The target is the putative O-methyltransferase YrrM from Mycoplana dimorpha, or possibly one domain of it. The site spans several helices and their neighbouring loops, including the chain's C-terminal tail. All structures and binding effects described here were computed, and nothing was measured.

Target sequence: MEFTEDWTTNKLDLWLPVLAEMRDEPTDILEAGTFEGRSAIALLDYMPKSRITCIDHFKDADVEGRFDRNMAAYGDRVTKRKGSAVVIMEQLRRKHASYDLIYLDCAKERTGAFIVSALGWHMLKVGGIIIWDDLNWQKTRNPARRAEPGSKLFIKTFWRSMKVLHHPVSNPRWSGQLIARKVSDDWPDYELPDM

Starting design, an 89-residue minibinder: MDDDDDDRREERRRRRREAIEEFDINDKLFQSVKELFELKAEMKIRRKKFSPEEKKKIFRKDRRLLRRMTQIFELDRMDLLEELEELER

Here is the predicted structure of the unmutated complex.
């Protein structure tokens, strides 16, 4: 069995110091953009009392098949939700779902990225951890309409309600992850970010 | 050849339906998020003793955020409209 261990090892190096306090606690995890489940498995293995809800479109049947096989050993610790992240997260919000850890890796559009950031933030417990991945990636059909991704607008707006535990690096070879703890459920003091 | 043309027309119709559905979902959820932010700003004001001037400042800042949210939505709307034109009749 071969994995891209350097990719997984790099994520673990970022996560382990941040997640150490949660390791032995029952935790509820939400992942939007789970792909083949590699990140979900790393979290489940590191936090043996955790349960995860994994969201992906799973439009590629080979990806979905690998996800299903990879997650089979984790049994009822894994809940698969196939579909649009914005739709599924709104459904979870209406059911009053709440999470200790939220991982967002589904930033396709500016608006969609903002929506899932807001929904994830709402469902995140105070003291909980949120991870934004792919902050430098943006889907656009017209380069003349490039703009800040919606996740960056959210992060800048709610900056004072979070304690940033890891800043994304400016290296083009590294994914742009921001890791933060939610320290307040209050609305921020409003300094609108520059665009 | 005729079967290939029918398959490609059906594929374009499917892609149009998906793009329209995605636009409608995002529009509805954007309005829901906007309403949630307006409610949370109101609750913050009601929970704390703010002067009238402080309340005005909070509302001005909240409206600036809503304008930026509208700007990113309009850019995505423009991109969707171009996609629909490419897939149209």
């Amino acid at each position: 069995m071969e994995f891209t261990e350097d990719w997984t090892t790099n994520k673990l190096d970022l996560w382990l110091p941040v997640l150490a306090e949660m390791r032995d606690e029952p935790t509820d995890i939400l992942e939007a953009g789970t792909f083949e489940g590699r990140s979900a498995i790393a979290l489940l293995d590191y936090m043996p009392k955790s349960r995860i809800t994994c969201i992906d479109h799973f439009k590629d049947a080979d990806v979905e098949g690998r996800f299903d096989r990879n997650m089979a050993a984790y049994g009822d610790r894994v809940t698969k939700r196939k579909g649009s992240a914005v739709v599924i997260m709104e459904q979870l919000r209406r059911k009053h779902a709440s999470y200790d850890l939220i991982y967002l890796d589904c930033a396709k559009e500016r608006t969609g990225a903002f929506i899932v950031s807001a929904l994830g933030w709402h469902m995140l417990k105070v003291g909980g951890i949120i991870i934004w991945d792919d902050l430098n990636w943006q889907k656009t059909r017209n380069p003349a309409r490039r703009a800040e991704p919606g996740s960056k607008l959210f992060i800048k707006t709610f900056w004072r309600s979070m304690k940033v535990l890891h800043h994304p690096v400016s290296n083009p070879r590294w994914s742009g992850q921001l890791i933060a703890r939610k320290v307040s459920d209050d609305w921020p003091d409003y300094e609108l970010p520059d665009m | 050849m005729d079967d290939d043309d029918d398959d490609r027309r059906e594929e374009r119709r499917r892609r149009r339906r998906e793009a329209i559905e995605e636009f409608d979902i995002n529009d509805k959820l954007f309005q829901s998020v906007k309403e949630l932010f307006e409610l949370k700003a109101e609750m913050k004001i009601r929970r704390k003793k703010f002067s009238p001037e402080e309340k005005k400042k909070i509302f001005r800042k909240d409206r600036r955020l809503l304008r930026r949210m509208t700007q990113i939505f309009e850019l995505d709307r423009m991109d969707l409209l171009e996609e629909l034109e490419e897939l149209e009749r």

The binder met the site with two helices. Each candidate was made from the baseline, the best design up to that point, and compared with it.

The first candidate combined A41I and I72V. In binder helix 1, A41 grazed target Y190, while in helix 2, I72 lay against target R110. The pair was predicted to weaken binding, and no reliable pose emerged. Both new residues are β-branched, which helices tend to disfavor, but their effects could not be separated.

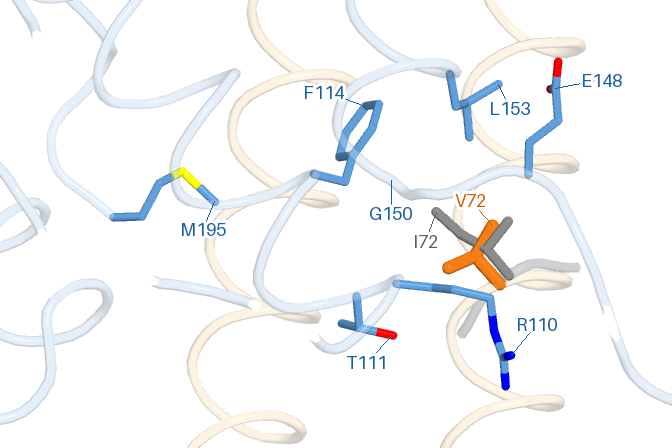
I72V near target R110, T111 and F114, with the old side chain gray, the new one orange and target residues blue. Here and below, any dashes link polar atoms that lie close in one sampled model; the text counts only contacts that most of the models share.

I58L altered a helix 2 residue that had no consistent contact with the target. It was predicted to be severely damaging, leaving the binder's placement uncertain. The contacts did not explain this, though moving the side chain's branch point may have disturbed the binder's own packing.

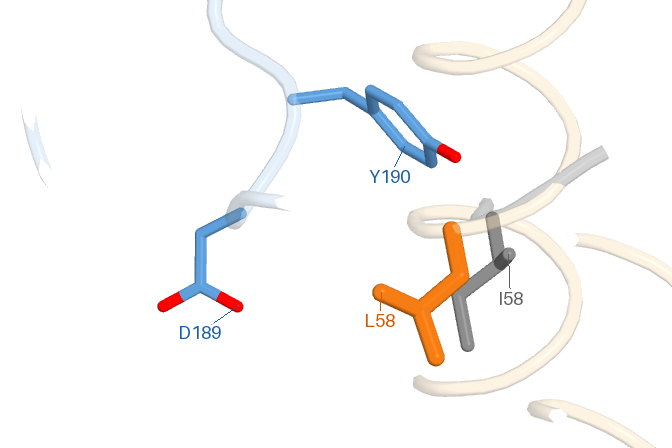
I58L laid onto the earlier design's pose, near target D189 and Y190.

E18R came with D79E. On helix 1, E18 brushed target K59, and on helix 2, D79 formed salt bridges with target R110 and R145. The modelled interface deteriorated, and no dependable pose was found. Arginine could repel K59, and the longer glutamate might fit poorly between the target's arginines.

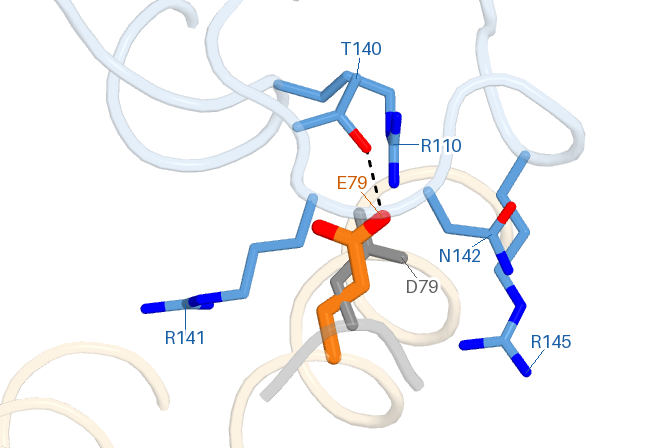
D79E near target R110, T140 and R145.

I72L was tried alone, at the position resting on target R110. It was predicted to be tolerated, with no clear gain, and the baseline kept isoleucine. Leucine made the same contact, suggesting that either isomer could cover the nonpolar stem of the arginine.

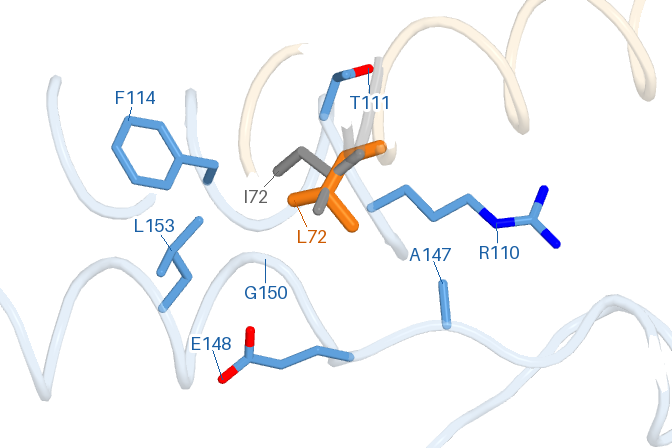
I72L near target R110, F114 and L153.

K61M and D76K both fell in helix 2. K61 hydrogen-bonded to the backbone of target Y190. D76 lay against target R110 in a salt bridge and hydrogen-bonded to the side chain and backbone of T111. Together the changes were predicted to impair binding greatly, and no pose could be trusted. Placing a positive charge beside R110 was a plausible cause, although methionine also removed a hydrogen-bond donor.

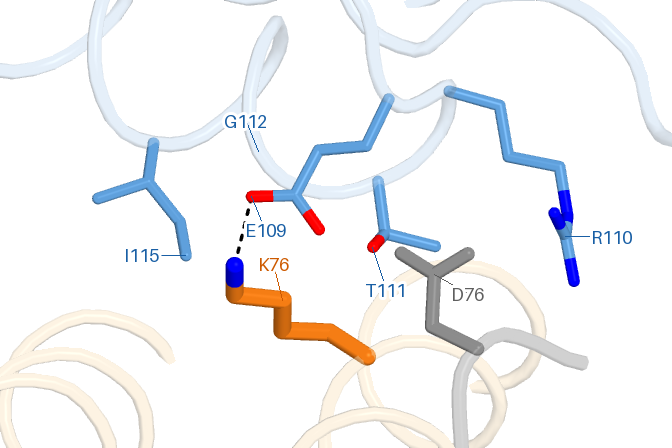
D76K near target E109, R110 and T111.

The next candidate carried E22Q and R68K. E22 in helix 1 had no regular target partner, and R68 in helix 2 leaned on target L153. This combination was predicted to be advantageous and became the baseline. Q22 lightly touched target H57, S84, V86 and E109, while K68 kept L153 and added M195. Removing a negative charge near E109 may have helped, as may lysine's slimmer tip.

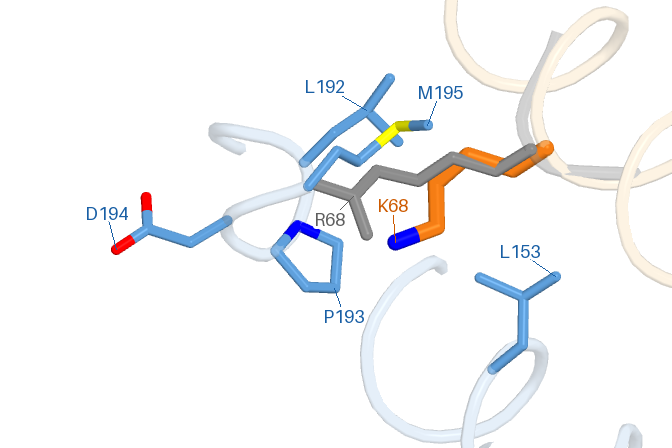
R68K near target L153, L192 and M195.

I25L changed the helix 1 residue that sat against target V87. The modelled interface deteriorated sharply. Leucine still reached V87, but binder D76 lost a hydrogen bond to the target R110 backbone, and binder D79 lost one to target T140. Isoleucine's shape may have helped set the angle of the whole binder.

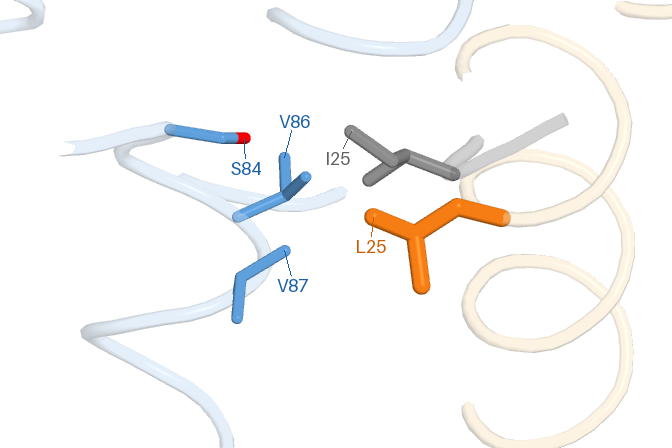
I25L near target S84, V86 and V87.

F30Y was paired with L65A. F30 in helix 1 contacted target T111, and L65 in helix 2 contacted target T157 and W187. The pair was predicted to be very harmful, and the binder could not be placed with confidence. Alanine probably left a hydrophobic gap, and tyrosine's hydroxyl may have lacked room or a partner.

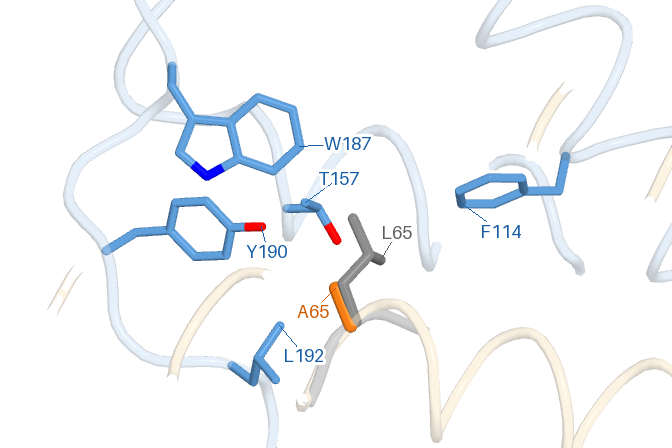
L65A laid onto the earlier design's pose, near target T157, W187 and Y190.

L29T was made together with D76H. L29 in helix 1 nestled among target V86, E90 and I115, while D76 held its polar network with R110 and T111. These changes were predicted to weaken binding greatly. T29 kept the same neighbours, and binder S32 gained hydrogen bonds to target E90 and R93. H76, however, merely rested on T111, and the loss of the aspartate's network probably outweighed those gains.

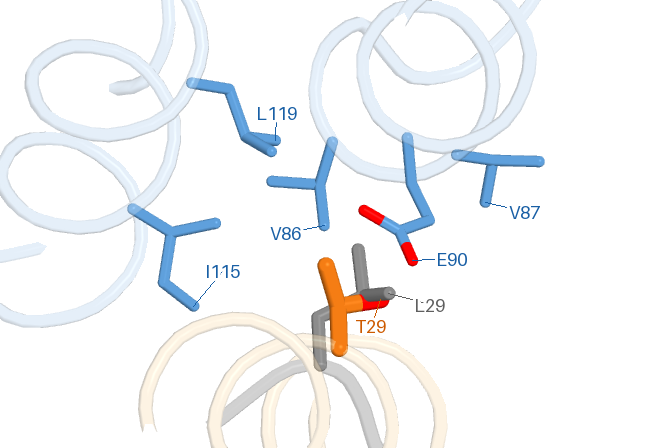
L29T near target V86, E90 and I115.

L29V revisited the position among target V86, E90 and I115, alongside F73L in helix 2, where phenylalanine lay on target T111. The modelled interface improved greatly, and both changes entered the baseline. V29 kept leucine's partners, and L73 only skimmed T111. Binder S32 gained hydrogen bonds to target E90, R93 and R94, though D76 lost its bond to the R110 backbone. S32 had also gained bonds with T29, so a shorter residue at 29 may have let helix 1 settle closer. Neither change was tested alone.

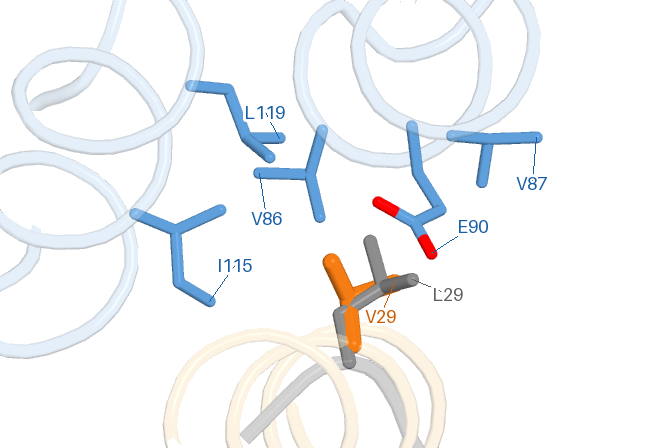
L29V near target V86, E90 and I115.

V29W and R64L followed. V29 contacted target V86, E90 and I115, and R64 in helix 2 lay along target L192. The candidate was predicted to be highly damaging and yielded no credible pose. Tryptophan was probably too large for a space that accommodated valine, though R64L may have contributed.

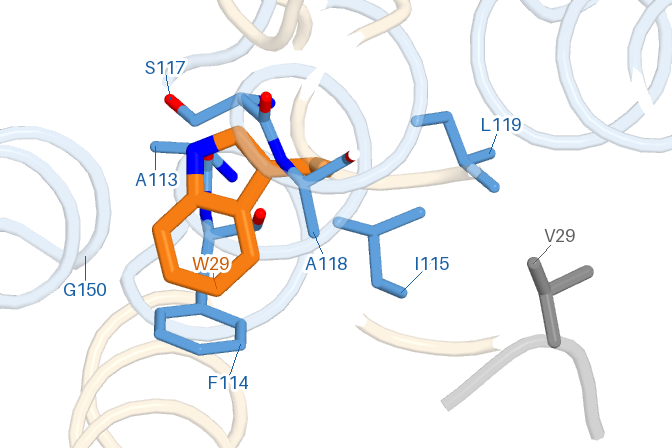
V29W laid onto the earlier design's pose, near target F114, I115 and L119.

M78P replaced a helix 2 methionine that rested on target R145. It was predicted to impair binding severely. Proline made no lasting target contact, and binder I25 lost touch with target V86. Lacking a backbone NH, proline likely distorted the helix just between the charged contacts of D76 and D79.

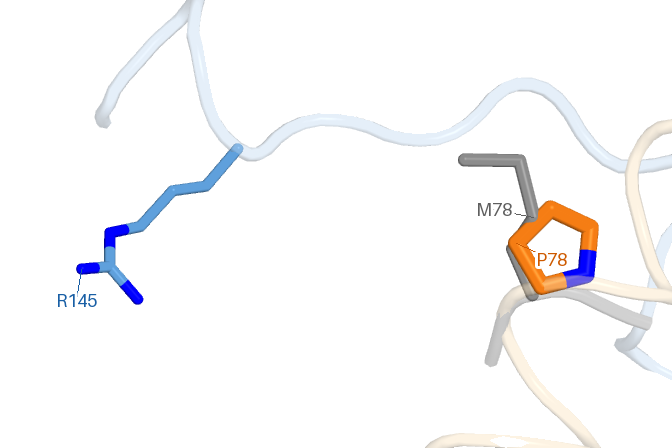
M78P near target R145.

F30Y returned, this time with D79M. F30 now contacted target T111, F114 and I115, while D79 paired with R110 and R145 and hydrogen-bonded to T140. The changes were predicted to be strongly harmful, with no trustworthy pose. Methionine could not reproduce the salt bridges, and tyrosine added polarity to a largely hydrophobic patch, so either could have been responsible.

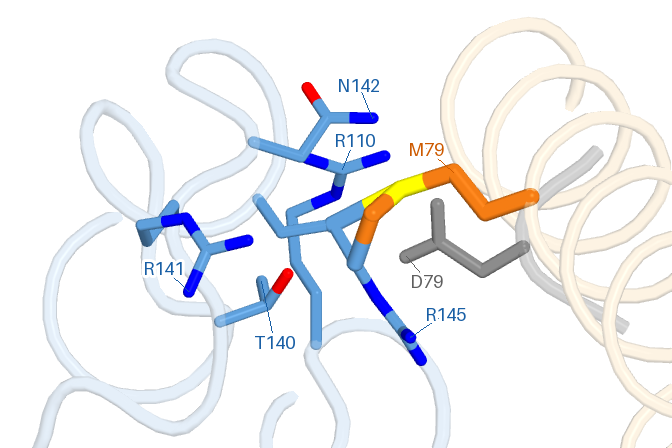
D79M near target R110, T140 and R145.

A41M lengthened a helix 1 side chain that now touched target W187. It was predicted to strengthen binding and was carried into the baseline. M41 also lay against W187, while binder K61 and D76 regained hydrogen bonds to the target backbone at Y190 and R110, respectively. Flexible, unbranched methionine may have covered the indole ring better than alanine, without the stiffness of the isoleucine tried in an earlier pair.

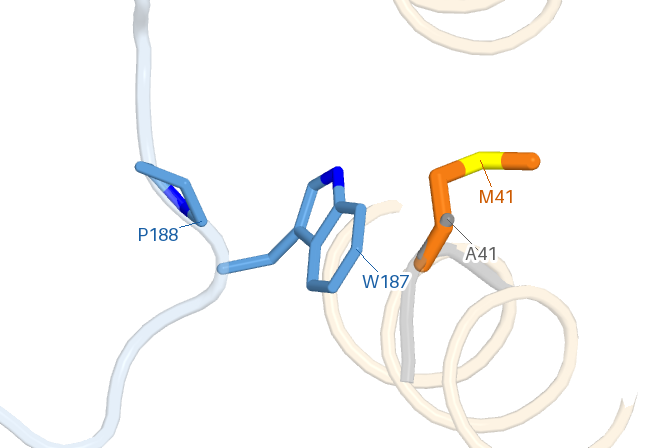
A41M near target W187 and P188.

I25D was combined with M78P. I25 contacted target V86 and V87, and M78 contacted R145. The modelled interface deteriorated badly. D25 retained only V87, P78 had no stable partner, and losses elsewhere included the salt bridge from binder D79 to target R110. A charge against valine was probably unfavorable, but proline alone had already been predicted to do great harm, so the aspartate's share was unclear.

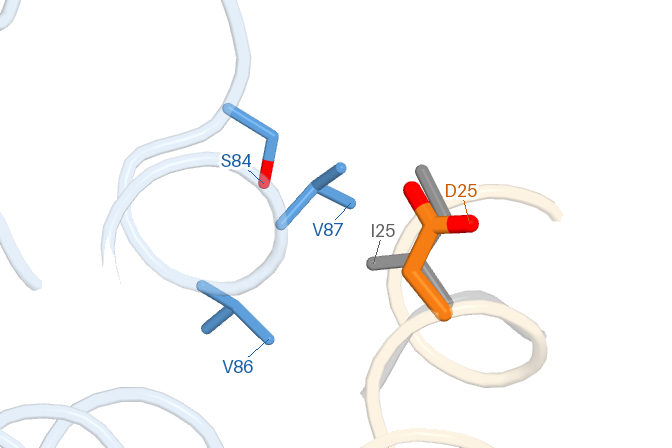
I25D near target S84, V86 and V87.

E18Q came with L65I. E18 now formed a salt bridge with target K59, and L65 sat among target T157, W187, Y190 and L192. The pair was predicted to impair binding. Q18 had no persistent contact, and I65 kept only T157 and Y190. Glutamine gave up the charge pairing, while isoleucine apparently filled the hollow less completely than leucine.

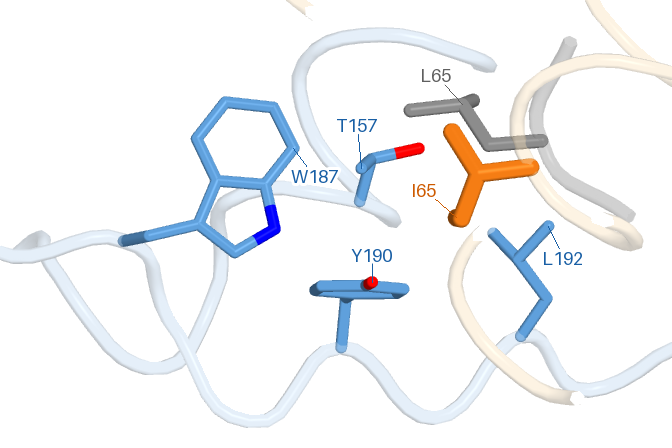
L65I near target T157, W187, Y190 and L192.

D76N swapped acid for amide at the residue that formed a salt bridge with target R110 and hydrogen bonds to both R110 and T111. It was predicted to be severely damaging. N76 simply lay against T111, with all those polar bonds gone. Because asparagine is nearly the same size, the carboxylate itself seemed to be what mattered, consistent with the lysine and histidine candidates.

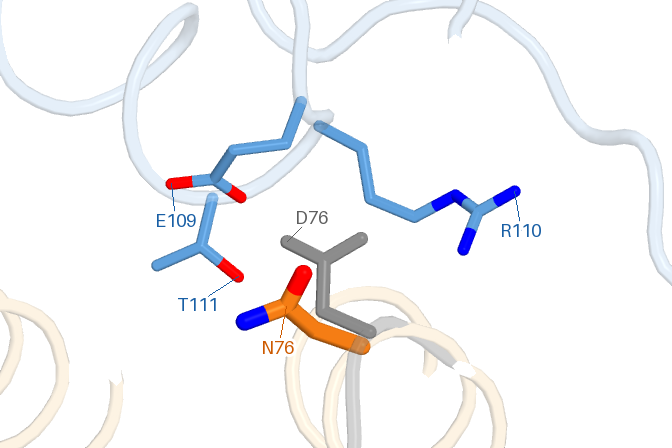
D76N near target E109, R110 and T111.

M69Q and E82D were both in helix 2, where M69 lay on target F114 and E82 formed a salt bridge with target R145. They were predicted to weaken binding greatly, and the pose became uncertain. Glutamine would put a polar amide against an aromatic ring, and aspartate might fall short of R145.

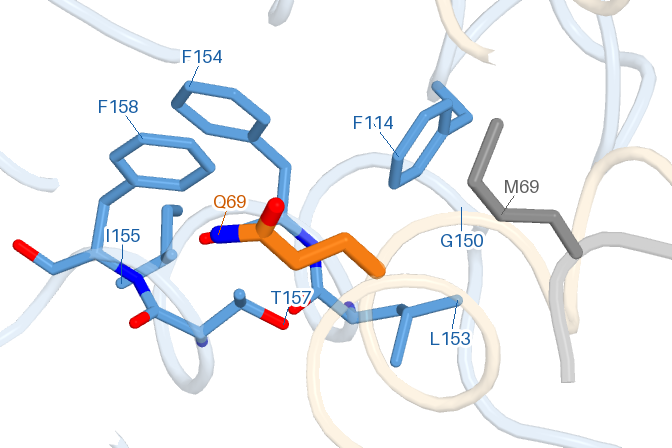
M69Q laid onto the earlier design's pose, near target F114, F154 and F158.

The best design overall carried E22Q, L29V, A41M, R68K and F73L. It had a confidently modelled interface and was predicted to bind far better than the start.

Final design: MDDDDDDRREERRRRRREAIEQFDINDKVFQSVKELFELKMEMKIRRKKFSPEEKKKIFRKDRRLLRKMTQILELDRMDLLEELEELER

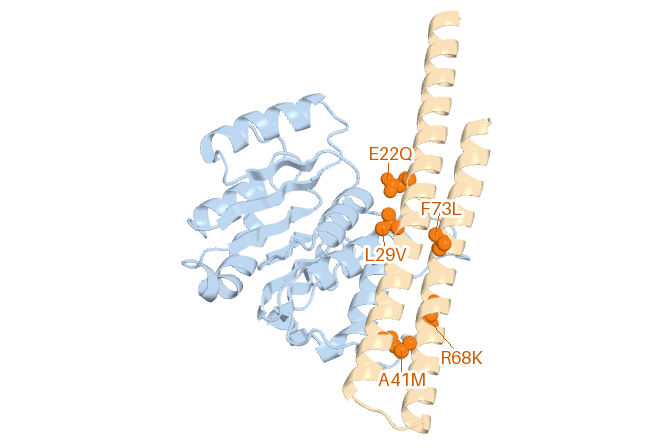
The final complex, with the target pale blue, the binder pale orange and side chains that differ from the start as orange spheres.

Against this target, the predictions favored acidic residues facing its R110 and R145. The clearest case was binder D76, which also hydrogen-bonded to target T111, supported by D79 and E82. Binder E18 supplied a further charge pair with target K59.

They also favored closely fitted hydrophobic side chains. Binder I25 and V29 covered target V86, V87 and I115, with nearby S32 bonding to E90, R93 and R94. Binder F30, F37 and M69 met target F114, while F37, M41 and L65 surrounded target W187. Position 72 accepted isoleucine or leucine against R110, and lysines at 61 and 68 hydrogen-bonded to the backbone of the target's tail.

The clearest things to avoid, as predicted from single changes, were losing the charge at 76, proline at 78, and leucine in place of isoleucine at 25 or 58. Paired changes argued more tentatively against great bulk at 29, added polarity at 30 or 69, and replacing E18, L65, D79 or E82.